The target is a lipoyl-binding domain-containing protein.

Target sequence: MVKEVVMPKLSSTMKEGRIVKWLKKEGEKVQAGEPIVEIEAEKVTTKVEAPVSGTLEKILAPEGSTIPPGQPIALIREE

Starting antibody Fv, numbered sequentially along each chain: VH: EVQLVESGGGLVQPGKSLKLSCEASGFTFSDHIMHWVRQAPGRGLESVAYISDSGSSTKYADAVKGRFTVSRDNAKNLLFLQMNILKSEDTAMYYCARNRFGLDYWGQGTMVTVSS VL: DIQMTQSPSSLPASLGDRVTINCQASQDIYGALNWYQQKPGKAPKLLIYYANNLEDGVPSRFSGSGSGRDSSFTISSLESEDIGSYYCQQSLQQPWTFGPGTKLEIK

Predicted starting complex, target first:
Amino acid sequence: MVKEVVMPKLSSTMKEGRIVKWLKKEGEKVQAGEPIVEIEAEKVTTKVEAPVSGTLEKILAPEGSTIPPGQPIALIREE
Amino acid sequence: EVQLVESGGGLVQPGKSLKLSCEASGFTFSDHIMHWVRQAPGRGLESVAYISDSGSSTKYADAVKGRFTVSRDNAKNLLFLQMNILKSEDTAMYYCARNRFGLDYWGQGTMVTVSS
Amino acid sequence: DIQMTQSPSSLPASLGDRVTINCQASQDIYGALNWYQQKPGKAPKLLIYYANNLEDGVPSRFSGSGSGRDSSFTISSLESEDIGSYYCQQSLQQPWTFGPGTKLEIK
């Protein structure tokens, strides 16, 4: 089953997040709760965690992208 | 008020060079990825070039690779497009555009005509 | 590169009509689809970003939707100021590519 990882809405005023760095590569196994990408929102950098365990199947939002909250940024194939 | 003003267009002969400029104001230019987009008379929109906010990363359409170079001067709020070895198919209105989610602000364009 | 198609190429419509324009990408684009309006003699203007988000200051009669490769753009009730050309554009992968455009005209 493929699950979308979305840009989180970290505050009520957040209008965008920027992809700073992917911490995992496509094809890499990840565990639920494991950090997978570093984002910047409202001048604060934070890490987004995998919502499920599985394989990081595809990165949709490359480093440097500006993404609105709720938009898919990666796909995880849940096992 | 966000403004983007292109300049440097004109009539040139094939094989010659031309340099376009875009002056930005009303926003923090150095925080934004910038694009050049062109439109041949009576035709649709075509991406030409992309440059990252710092200027360290650039991408080009296949039709212009090796001939065009995009650059920026963040201290002066200027975006540039150096066009070398111009061809008749490069005839178009050239727009600079600001990147956010899509291309949210566009200049009015500068016309480039490549003709013998 | 991701190729974009768009239909119809020309769309005559009457004031008050509901107008729909379709756009298709050559691969899945995961909602990374924008819509632009270009009035004659003017620069393009962003209307919709990421398939269904209305840009600030754009009237609510404009809307968008899409999933997978397919996206659509709708004007709920056509007004005379809506005359012009409409372009879709994928923003998933550089180079960002545009659809060929739809010319909207009043009958």

The structures and binding changes described here were computed, not measured.

## Candidate 1: light-chain L92F

Introduced into this binder, light-chain L92F was a predicted setback for binding. In CDR-L3, leucine had rested against target L60, whereas phenylalanine left the complex without a reliable pose. Both are hydrophobic, so the rigid ring may have been the wrong shape for this spot. The starting antibody remained the working design.

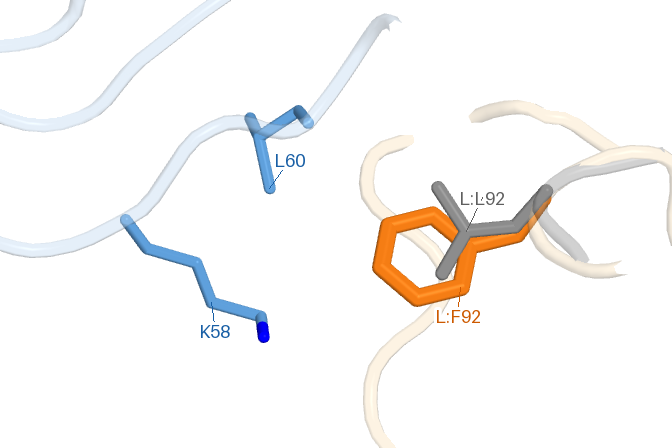
Light-chain L92F laid onto the earlier pose near target K58 and L60, with the old side chain gray, the new one orange and target residues blue. In every panel, a dashed line is a polar contact in that particular model; the description keeps to bonds found in a majority of the models.

## Candidate 2: light-chain Y50R

When light-chain Y50R was introduced into the working design, predicted binding declined sharply. This CDR-L2 tyrosine had lain against target loop residues P68 and Q71. With arginine, no dependable binding arrangement emerged. Aromatic rings pair well with proline, and a flexible, charged side chain was probably a poor substitute. Tyrosine stayed.

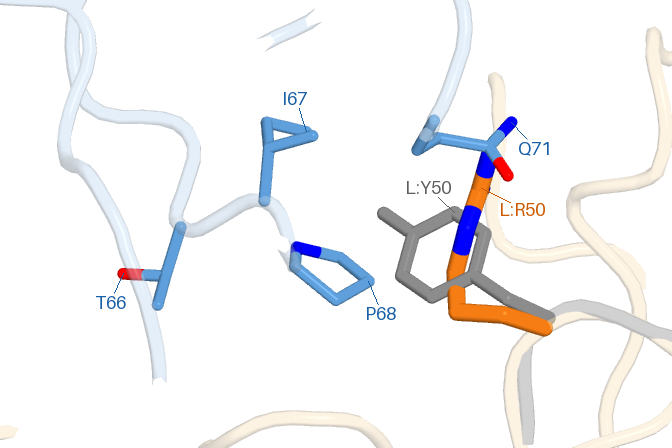
Light-chain Y50R laid onto the earlier pose, beside target P68 and Q71.

## Candidate 3: heavy-chain R100S

Heavy-chain R100S produced a large loss in predicted binding and was dropped. From CDR-H3, arginine had formed a salt bridge with target E16. Serine has neither the charge nor the reach to do that, which plausibly explains why the antibody could no longer be placed with confidence.

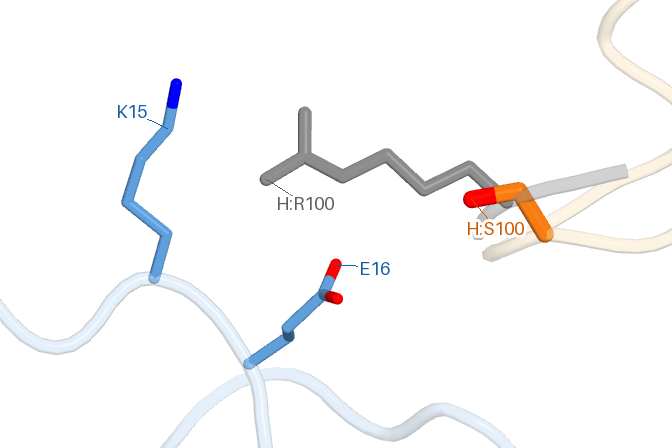
Heavy-chain R100S with target K15 and E16.

## Candidate 4: heavy-chain D53P

The short version for heavy-chain D53P: no predicted change in binding. The CDR-H2 aspartate had only grazed target R18, while proline settled against target G64. That closer contact brought no net benefit, so the working design kept its aspartate.

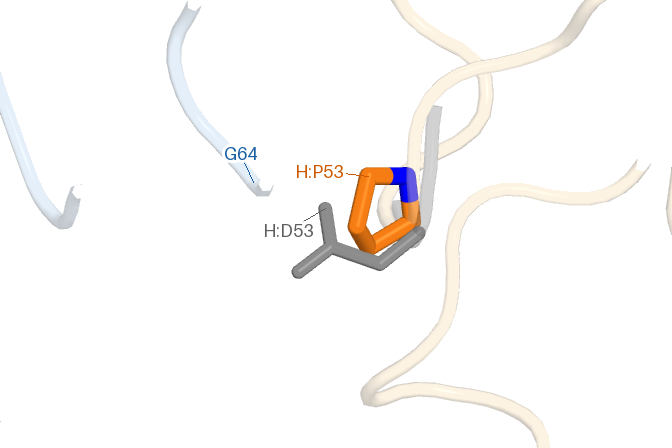
Heavy-chain D53P near target G64, with the old binder laid onto the new pose.

## Candidate 5: light-chain Y50G

Light-chain Y50G was a major setback for predicted binding. Glycine removed the ring that had covered target P68 and Q71, and the pose became uncertain. Unlike arginine, it added no charge or bulk, suggesting that losing the ring was damaging in itself. The edit was discarded.

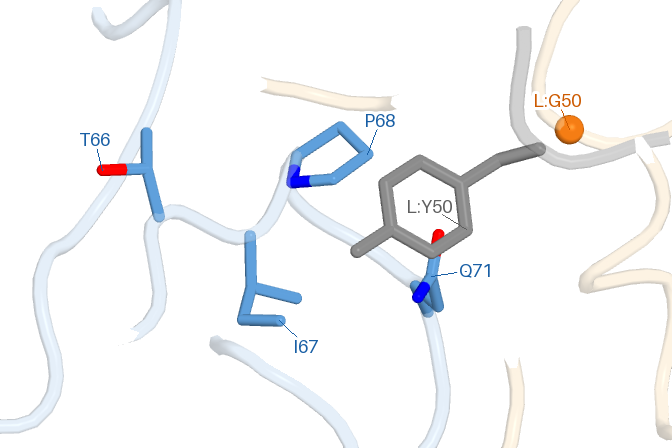
Light-chain Y50G with target T66, I67, P68 and Q71.

## Candidate 6: heavy-chain F101K

When heavy-chain F101K was introduced, predicted binding held steady. The CDR-H3 phenylalanine had nestled against target E16, T66, I67 and P68, but lysine only brushed E16 and T66. Meanwhile, light-chain Y50 picked up a contact with target I67. That, or lysine's positive charge near E16, may have offset the lost packing. The edit was not kept.

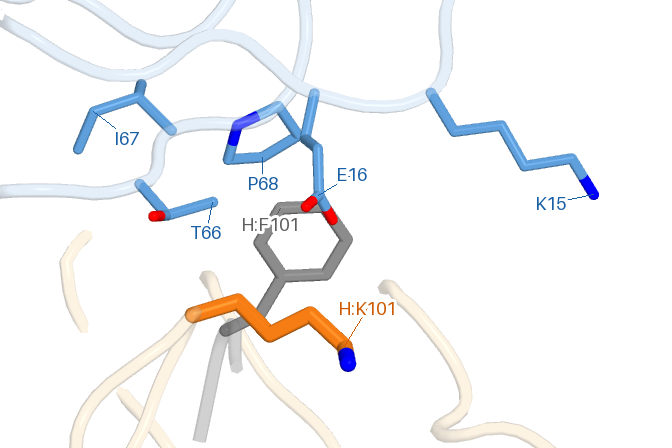
Heavy-chain F101K with target E16, T66, I67 and P68.

## Candidate 7: light-chain Y30F

Light-chain Y30F produced a steep loss in predicted binding. The CDR-L1 tyrosine had leaned on target L60 and L75 and made a backbone hydrogen bond with target Q71. Phenylalanine gave no trustworthy pose. Only a hydroxyl separates the two residues, so that group may have supplied the hydrogen bond and held the ring in place. Y30 stayed.

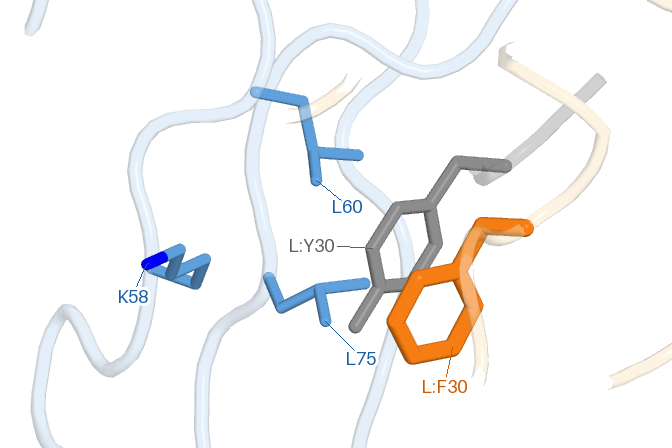
Light-chain Y30F with target K58, L60 and L75.

## Candidate 8: light-chain Y50F

The short version for light-chain Y50F: better predicted binding. Phenylalanine met target P68 and Q71 just as tyrosine had, so the contacts did not explain the gain. They did suggest that the ring mattered here and the hydroxyl was dispensable. This candidate became the working design.

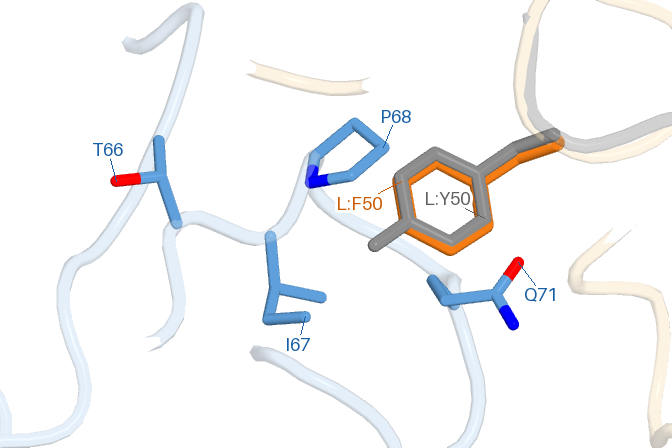
Light-chain Y50F with target T66, I67, P68 and Q71.

## Candidate 9: light-chain L92W

Introduced into the working design, light-chain L92W was a severe setback for predicted binding. Leucine's contact with target L60 gave way to an unresolved pose. Both aromatic replacements had now fared poorly, the larger one more so, which suggested limited room at this position. Leucine was retained.

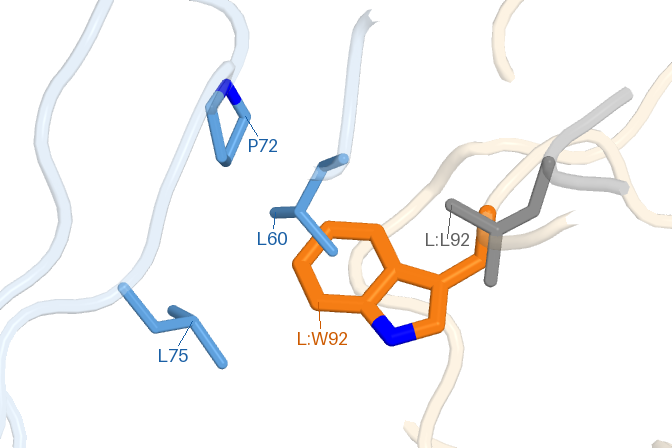
Light-chain L92W with target L60, P72 and L75.

## Candidate 10: light-chain F50P

With light-chain F50P, predicted binding declined steeply, and the edit was set aside. The phenylalanine had covered target P68 and Q71, but the proline variant had no convincing pose. Proline's small ring cannot offer the same broad, flat face, and its constrained backbone may also have distorted CDR-L2.

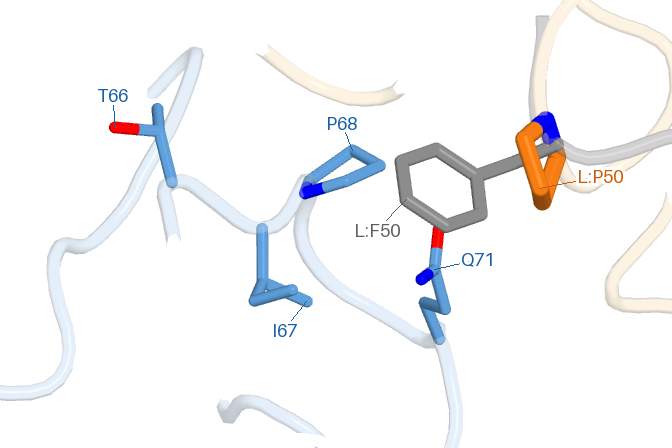
Light-chain F50P with target T66, I67, P68 and Q71.

## Candidate 11: light-chain F50Q

Light-chain F50Q produced a large loss in predicted binding. Glutamine could in principle hydrogen-bond with target Q71, yet no reliable arrangement replaced the ring's contacts with that residue and P68. A flexible polar side chain apparently could not stand in for an aromatic surface. F50 remained.

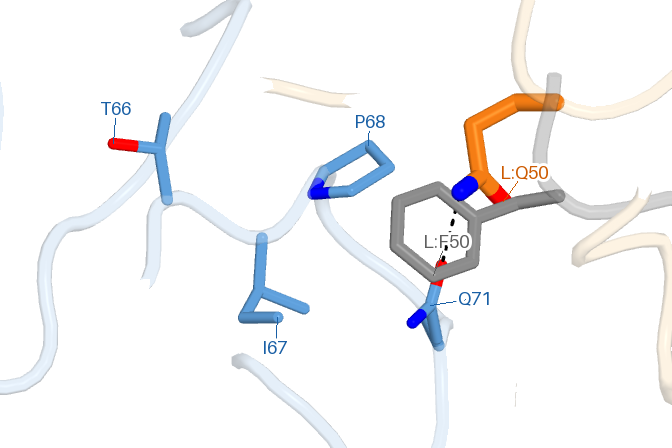
Light-chain F50Q with target T66, I67, P68 and Q71.

## Candidate 12: heavy-chain F101L

The short version for heavy-chain F101L: a predicted gain in binding. Leucine preserved phenylalanine's contacts with target E16, T66, I67 and P68 and added a backbone hydrogen bond with T66. Light-chain F50 also gained a contact with target I67. The smaller hydrophobic side chain may have let CDR-H3 settle closer to the target strand. The edit joined Y50F in the working design.

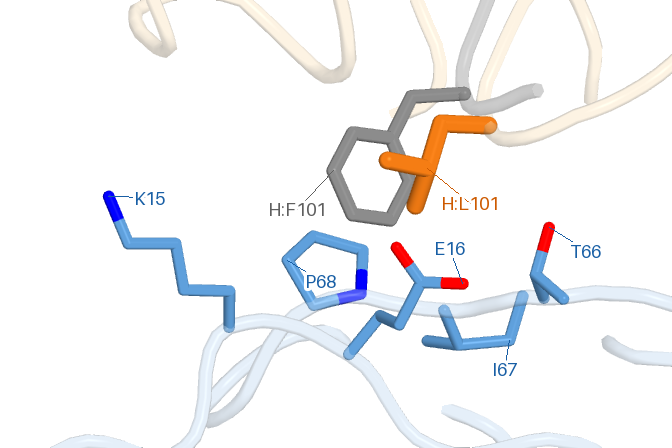
Heavy-chain F101L with target E16, T66, I67 and P68.

## Candidate 13: heavy-chain D53L

Introduced into this binder, heavy-chain D53L was a predicted improvement and was carried forward. Aspartate now made only glancing contact with target G64, whereas leucine sat snugly against it. Glycine leaves its backbone exposed for a nonpolar neighbor to cover. Proline had also reached G64 without a gain, though in an earlier design, so leucine's reach or greater backbone freedom may have mattered.

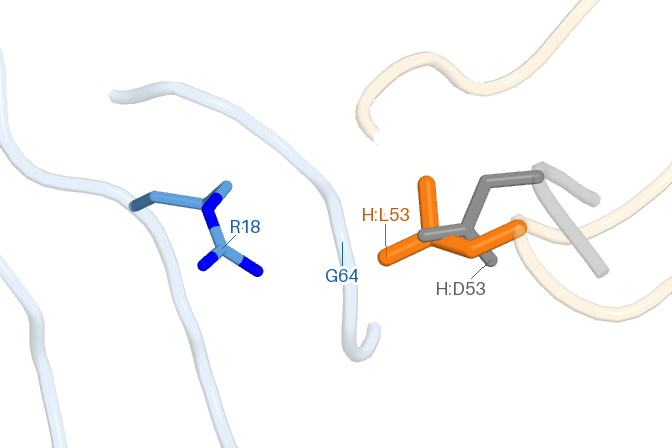
Heavy-chain D53L with target R18 and G64.

## Candidate 14: light-chain F50Y

When light-chain F50Y was introduced into the working design, predicted binding held steady. Both rings lay against target I67, P68 and Q71. Phenylalanine's earlier advantage did not reappear alongside the two heavy-chain leucines, so it may have depended on the surrounding residues. With nothing gained by reverting, F50 stayed.

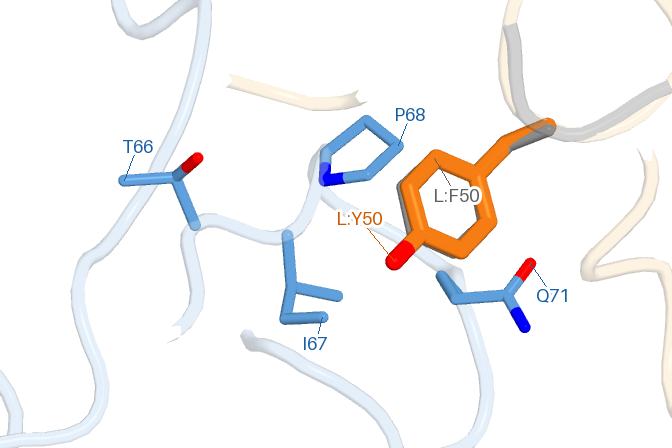
Light-chain F50Y with target I67, P68 and Q71.

## Candidate 15: light-chain F50Q

Introduced into the updated working design, light-chain F50Q again produced a large loss in predicted binding. Phenylalanine had spanned target I67, P68 and Q71, while glutamine left the pose in doubt. The heavy-chain edits had apparently not relieved the need for an aromatic ring, and F50 was kept.

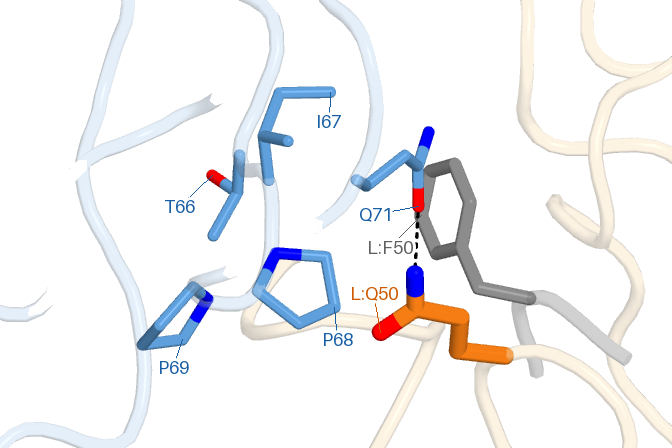
Light-chain F50Q with target I67, P68, P69 and Q71.

## Candidate 16: heavy-chain L101V

The short version for heavy-chain L101V: worse predicted binding. Valine still touched target T66 but lost the hydrogen bond and the contacts with E16, I67 and P68. Neighboring heavy-chain R100 gained packing against target E16 and T66, evidently too little to compensate. Valine, shorter and branched next to the backbone, probably could not reach across the site. Leucine stayed.

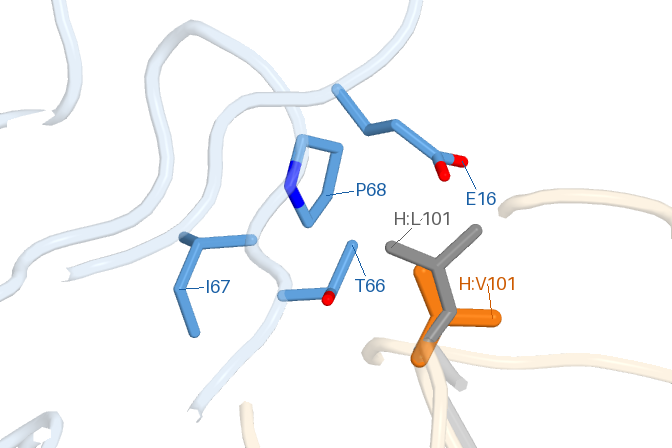
Heavy-chain L101V with target E16, T66, I67 and P68.

## The final design

The best design overall was candidate 13, carrying light-chain Y50F and heavy-chain F101L and D53L. It had a confidently modelled interface and was predicted to bind far better than the starting antibody.

Final sequence: VH: EVQLVESGGGLVQPGKSLKLSCEASGFTFSDHIMHWVRQAPGRGLESVAYISLSGSSTKYADAVKGRFTVSRDNAKNLLFLQMNILKSEDTAMYYCARNRLGLDYWGQGTMVTVSS VL: DIQMTQSPSSLPASLGDRVTINCQASQDIYGALNWYQQKPGKAPKLLIYFANNLEDGVPSRFSGSGSGRDSSFTISSLESEDIGSYYCQQSLQQPWTFGPGTKLEIK

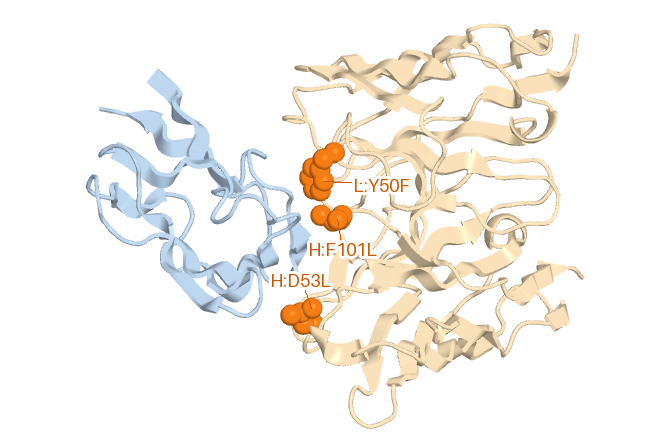
The final complex, with the target pale blue, the binder pale orange and side chains that differ from the start as orange spheres.

## What this target wants

On the light chain, the predictions favored an aromatic ring at position 50, over target I67, P68 and Q71. Phenylalanine and tyrosine both served, while arginine, glycine, proline and glutamine were all very costly. Position 30 favored tyrosine, hydroxyl included, against target L60, L75 and Q71. Position 92 favored leucine beside target L60, with bulky aromatics best avoided.

On the heavy chain, the predictions favored keeping R100 for its salt bridge with target E16. Position 101 did best with leucine, which spanned target E16, T66, I67 and P68 and hydrogen-bonded with T66. Phenylalanine and lysine were workable there, and shortening leucine to valine hurt. Position 53 favored leucine over target G64. Heavy-chain I33 also met G64, and light-chain framework Y49 met target P68, but neither was varied.

Overall, the predictions favored well-fitted nonpolar side chains around a preserved salt bridge and hydrogen bonds, with shape counting for more than size.